A proline in a surface loop marks the middle of this site on a bacterial RCK N-terminal domain-containing protein. Around its nonpolar ring lie an aspartate, a small hydrophobic patch and several arginines. None of the binders described here has been made or tested, and all structures and binding effects are predictions.

Target: MARVLIVGCGCRGRALAAGLREDGHEVRGTSRSATGCAAIEREGIEAAQADPDRLGTLLAHLADVSVVCWLMGSAEGDGVETVHGPRWQSMVERLVDTPVRGAVYEGAGSVAAPLLEEGAATARKAAHTFRIPVEVVETDPADHPAWLAATRAAVAAVLSR

Starting 90-residue minibinder: MSKEFAEDLRFRLKYAYEKYGQKRAAKVAEVHIKFLEGLEVPERFEEFKKEIIEKLRKVKKLGRKGASDEALEEALREVDDVIERFKKAA

The binder's second helix lies against target Asp97 and the proline, Pro99. Its first helix covers target Val96 and Phe130 and offers acidic side chains to Arg131 and Arg161. Each round changes binder residues in the reference, the best design so far, and changes carry forward only when they improve on it.

## Round 1: Asp8Thr + His32Asn

Binder Asp8 forms salt bridges with target Arg131 and Arg161, while His32 rests on Pro99. With both changes introduced, predicted affinity falls sharply. The binder has no reliable placement, perhaps through loss of the charge, the ring or both.

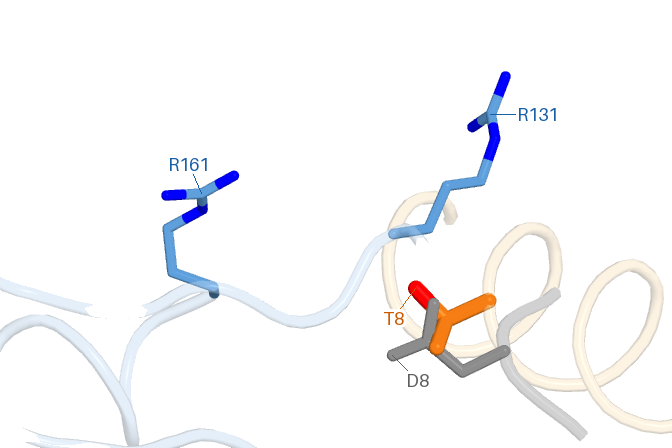
Asp8Thr beside target Arg131 and Arg161, with the old side chain gray, the new one orange and target residues blue. In every panel, a dashed line is a polar contact in that particular model; only those that persist from model to model count as bonds in the text.

## Round 2: Val31Leu

Val31, in the second helix, touches target Pro99. We expect the leucine variant to bind much more strongly, and it becomes the reference. Leu31 meets target Asp97 and Thr98. Binder Phe5, His32 and Phe35 gain contacts with Pro99, Thr98 and Asp64 respectively, while Tyr20 loses its hydrogen bond to target Glu93. The longer side chain may seat both helices better around the loop.

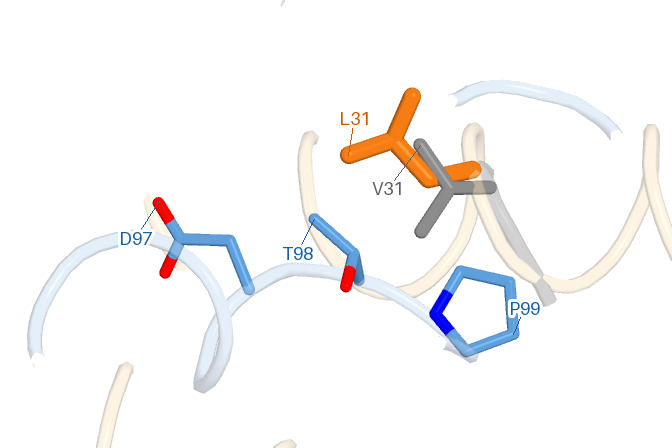
Val31Leu with target Asp97, Thr98 and Pro99.

## Round 3: Glu4Gln + Leu31Lys + Glu73Lys

Glu4 lies against target Arg161 and Leu31 against Asp97 and Thr98; Glu73 has no lasting contact. Together the changes seem to leave predicted complex formation about the same. Gln4 keeps its contact, although Asp8 loses its bridge to target Arg131. Lys31 still touches Asp97 despite the nearby positive charge of target Arg94, so its long hydrocarbon stem may partly substitute for leucine.

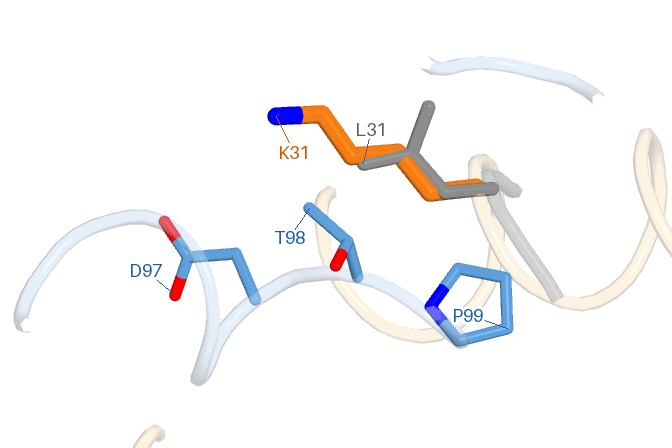
Leu31Lys with target Asp97, Thr98 and Pro99.

## Round 4: Glu4Asp + Asp8Pro

Glu4 touches target Arg161, and Asp8 pairs with Arg101 and Arg131. In the modelled complex, the variant binds far less favorably than the reference and finds no clear position. Proline lacks the backbone hydrogen a helix needs and plausibly distorts the first helix, though shortening residue 4 may contribute.

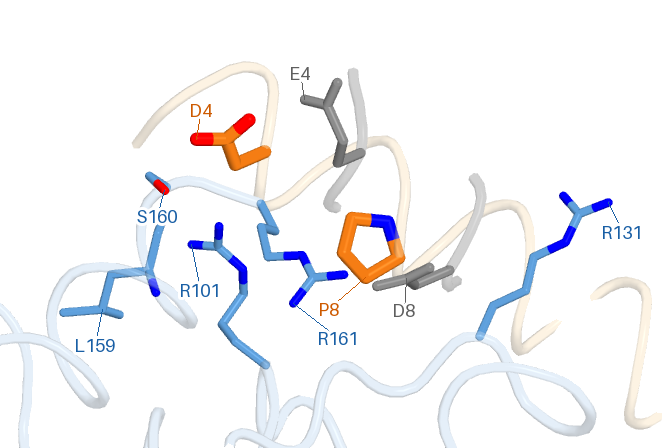
Glu4Asp + Asp8Pro near target Arg101, Arg131 and Arg161.

## Round 5: His32Val

His32 sits against target Thr98 and Pro99. With valine in its place, computed affinity drops steeply, and no dependable binding arrangement remains. This single change suggests that a short, branched side chain cannot reproduce the fit of the flat ring against the loop.

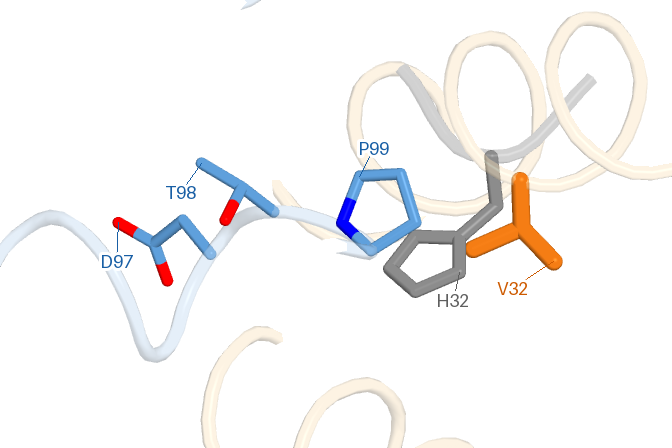
His32Val with target Asp97, Thr98 and Pro99.

## Round 6: Arg12Leu

From the first helix, Arg12 leans on target Val96 and hydrogen-bonds to the backbone of Thr98 and Val100, close to the like-charged Arg101. We expect far weaker binding from the leucine variant. Its placement is uncertain, probably because leucine offers nonpolar surface but no side-chain hydrogen bonds to hold the loop.

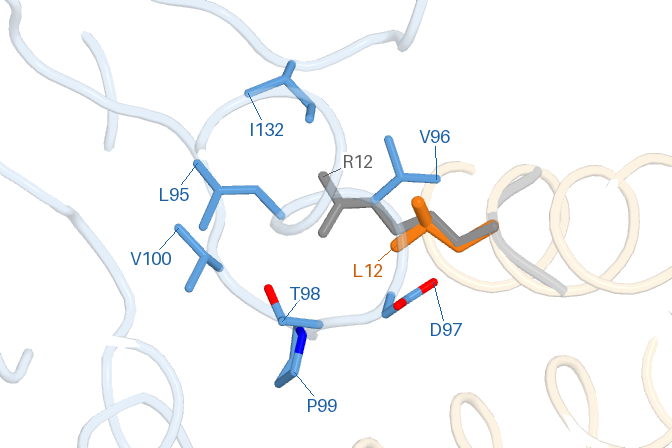
Arg12Leu, overlaid on the reference pose, with target Val96, Thr98 and Val100.

## Round 7: Arg24Lys

Arg24, in the second helix, touches and forms a salt bridge with target Asp97, near Arg94. The change is predicted to leave complex formation essentially unaffected. Lys24 keeps both interactions with Asp97, suggesting that either long, positive side chain serves.

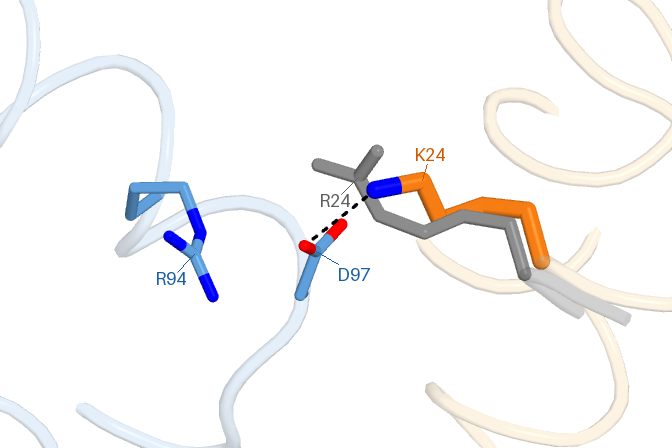
Arg24Lys with target Arg94 and Asp97.

## Round 8: Ser2Asp + Tyr20Lys

Neither Ser2, in the opening loop, nor Tyr20, in the first helix, steadily contacts the target. The modelled variant binds more favorably and becomes the reference. Asp2 forms a salt bridge with target Arg101, while Lys20 has no regular partner. The new charge pair is the likelier cause, but neither change is tried alone.

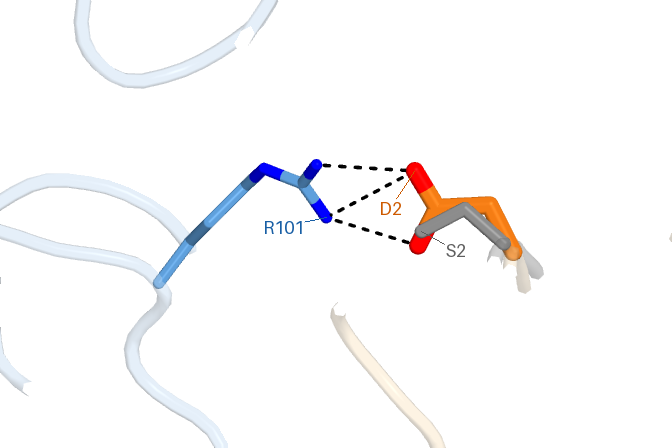
Ser2Asp with target Arg101.

## Round 9: Asp2Trp + Leu31Trp

Asp2 pairs with target Arg101, and Leu31 covers Asp97 and Thr98. With two tryptophans introduced, predicted affinity falls. Trp31 additionally reaches target Leu59, Leu62 and Ala63, and Arg12 gains a hydrogen bond to the Leu95 backbone. However, Trp2 has no steady partner, Glu4 loses its bridges to target Arg131 and Arg161, and Asp8 its bridge to Arg131. The lost charge pairs may outweigh the wider packing.

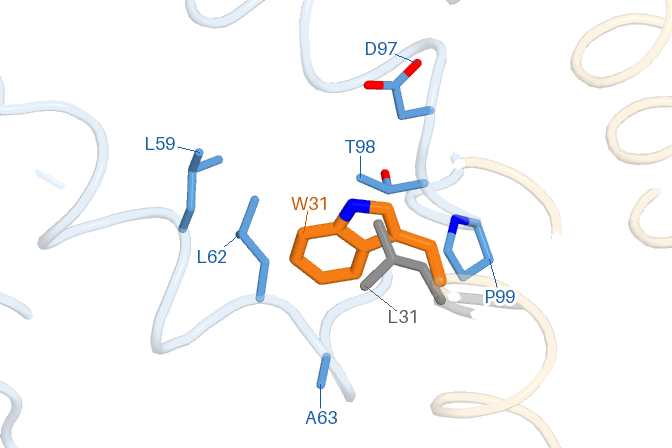
Leu31Trp with target Leu59, Leu62, Ala63, Asp97 and Thr98.

## Round 10: Phe5Glu + Val28Gln + His32Thr

Phe5 touches target Pro99, Val28 meets Asp97, and His32 spans Thr98 and Pro99. We expect this variant to bind much more weakly than the reference. No trustworthy pose emerges. Replacing the rings around the proline with polar side chains probably spoils the fit, although the changes cannot be separated.

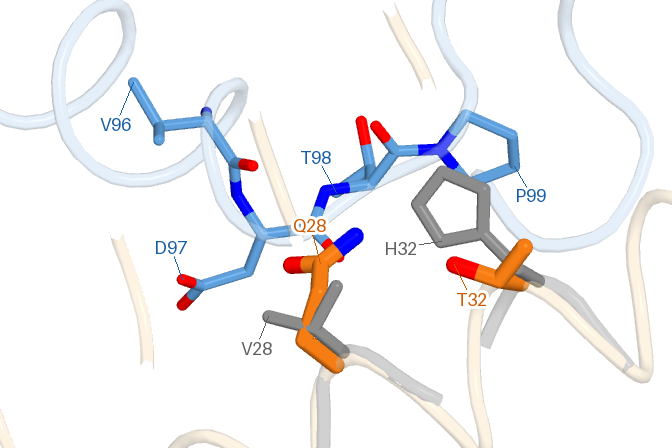
His32Thr + Val28Gln, overlaid on the reference pose, with target Asp97, Thr98 and Pro99.

## Round 11: Glu4Gln + Lys27Val + Lys65Ala

Glu4 bridges to target Arg131 and Arg161, while neither lysine holds a contact. Predicted complex formation seems little altered. Gln4 lies against target Arg101 and Arg161, and Val27 and Ala65 remain unengaged. Asp8 loses its bridge to target Arg131 as Lys20 gains one to Asp97, so gains and losses may cancel.

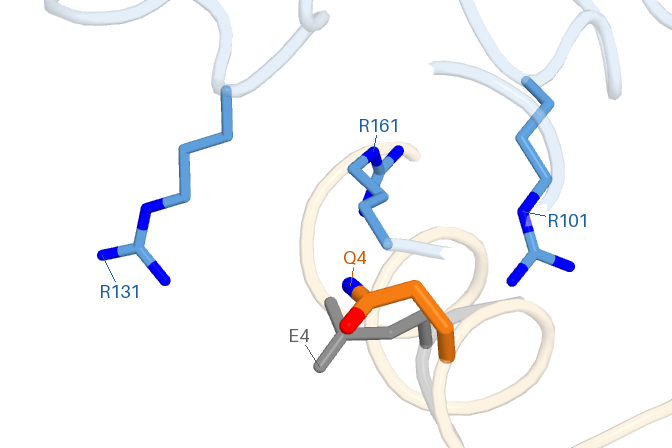
Glu4Gln with target Arg101, Arg131 and Arg161.

## Round 12: Glu4Leu + Arg12Leu + Leu31Glu

Glu4 pairs with target Arg131 and Arg161, Arg12 holds the loop backbone, and Leu31 meets Asp97 and Thr98. The modelled variant binds far less favorably and cannot be placed with confidence. Arg12Leu could suffice, given round 6, and an acid near target Asp97 may add repulsion.

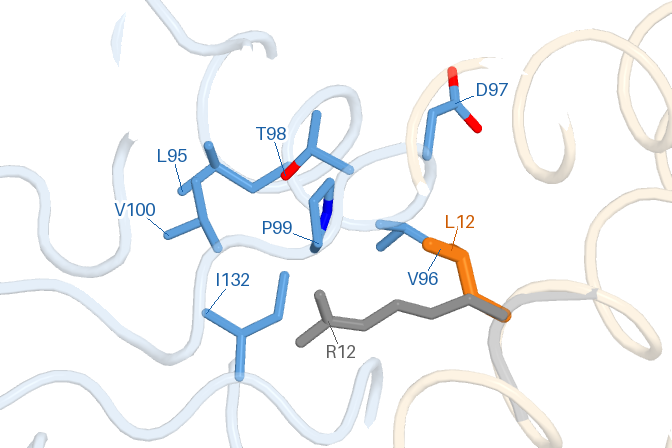
Arg12Leu, superimposed on the reference pose, beside target Val96, Thr98 and Val100.

## Round 13: Lys61Glu + Asp69Glu + Leu72Phe

These residues of the third and fourth helices make no sustained contact with the target. With all three changed, computed affinity holds roughly steady. The replacements make none either, which probably explains the tolerance.

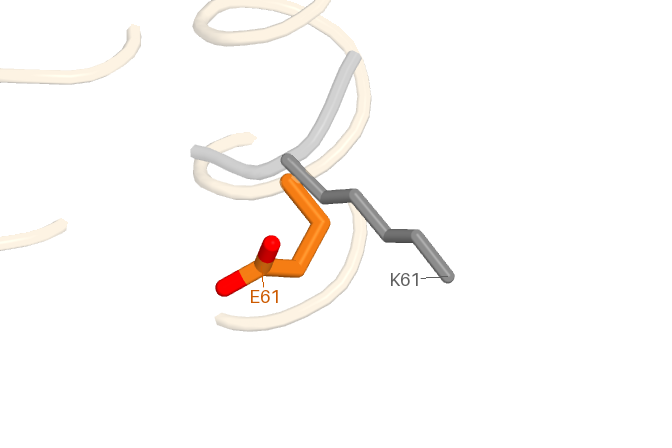
Lys61Glu, with no target residue near enough to draw.

## Round 14: Arg12Gln + Val28Asp

Arg12 bonds to the backbone of target Thr98 and Val100, and Val28 rests on Asp97. We expect far weaker binding from this pair of changes. The complex has no well-defined arrangement. Glutamine may be too short to replace arginine's hydrogen bonds, and Asp28 would face a like charge.

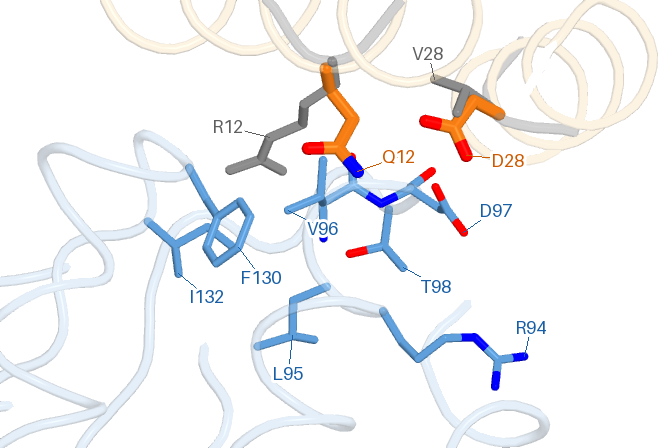
Arg12Gln + Val28Asp, overlaid on the reference pose, with target Val96, Asp97 and Thr98.

## Round 15: Glu4Gln + Ala6Met + Lys27Val

Glu4 bridges to target Arg131 and Arg161; Ala6 and Lys27 have no stable contacts there. The changes are predicted to favor complex formation, and the variant becomes the reference. Gln4 lies against target Arg101 and Arg161, Asp8 loses its bridge to Arg131, and Met6 and Val27 stay unengaged. This variant differs from round 11 only in having Met6 and keeping Lys65, and the contacts do not explain the gain.

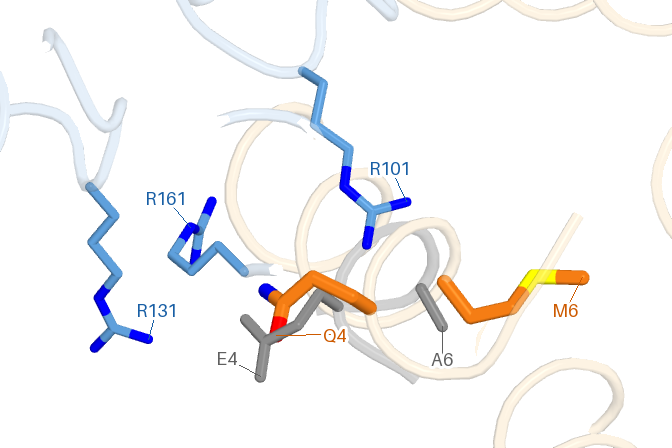
Glu4Gln + Ala6Met with target Arg101, Arg131 and Arg161.

## Round 16: Val27Gln + His32Met

Val27 has no steady target partner, while His32 touches Thr98 and Pro99. The modelled variant binds far less favorably than the reference. Met32 retains only Pro99, and Leu31 loses target Asp97. New contacts from binder Phe11, Arg12 and Lys20 apparently cannot compensate. Round 5 makes the missing histidine the main suspect.

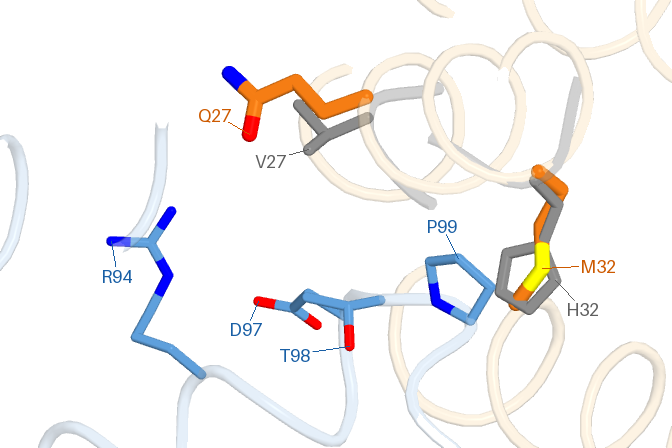
His32Met + Val27Gln with target Arg94, Asp97, Thr98 and Pro99.

## Round 17: Phe5Leu + Tyr15Phe + Leu31Ile

Phe5 rests on target Pro99, Tyr15 on Val96 and Phe130, and Leu31 on Asp97 and Thr98. With these changes introduced, predicted affinity falls sharply. Phe15 keeps the tyrosine's contacts, but Leu5 only grazes Pro99 and Ile31 loses Thr98. Shape thus appears to matter even among similar side chains, though no single change is isolated.

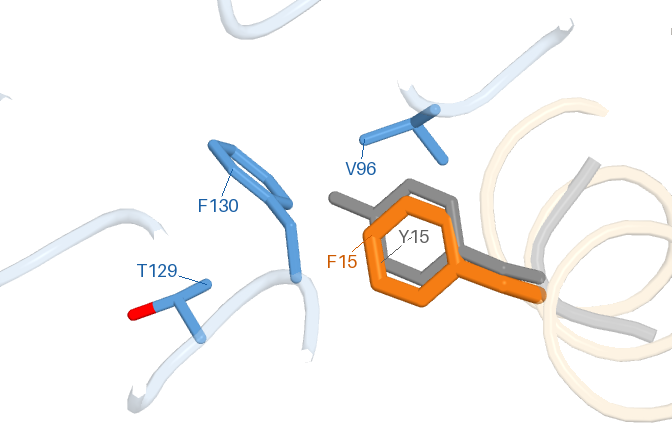
Tyr15Phe with target Val96, Thr129 and Phe130.

## What the predictions favor

The best design comes from round 15 and is predicted to bind far better than the start. It carries Ser2Asp + Glu4Gln + Ala6Met + Tyr20Lys + Lys27Val + Val31Leu.

Final sequence: MDKQFMEDLRFRLKYAYEKKGQKRAAVVAELHIKFLEGLEVPERFEEFKKEIIEKLRKVKKLGRKGASDEALEEALREVDDVIERFKKAA

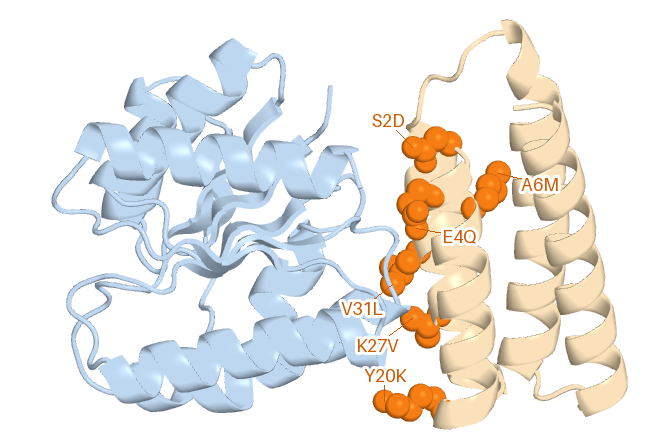
The final complex, with the target pale blue, the binder pale orange and side chains that differ from the start as orange spheres.

The predictions favor a close fit around the target from Val96 to Val100. The clearest evidence supports arginine at binder position 12 for backbone hydrogen bonds, histidine at 32 against Thr98 and Pro99, and leucine over valine at 31. Binder Phe5 and Phe35 also surround the proline, while Phe11 and Tyr15 cover target Phe130, although none of these rings is tested alone.

Around this core, the favored design meets target Asp97 with valine at 28 and a positive side chain at 24, and target Arg101 with an acid at 2. Position 4 accepts glutamine, so not every target arginine needs a salt bridge. The predictions argue against replacing Arg12 or His32 and, less certainly because the changes come in groups, against proline in the first helix, acids facing Asp97, a smaller residue at 5, or extra bulk gained at the expense of charge pairs.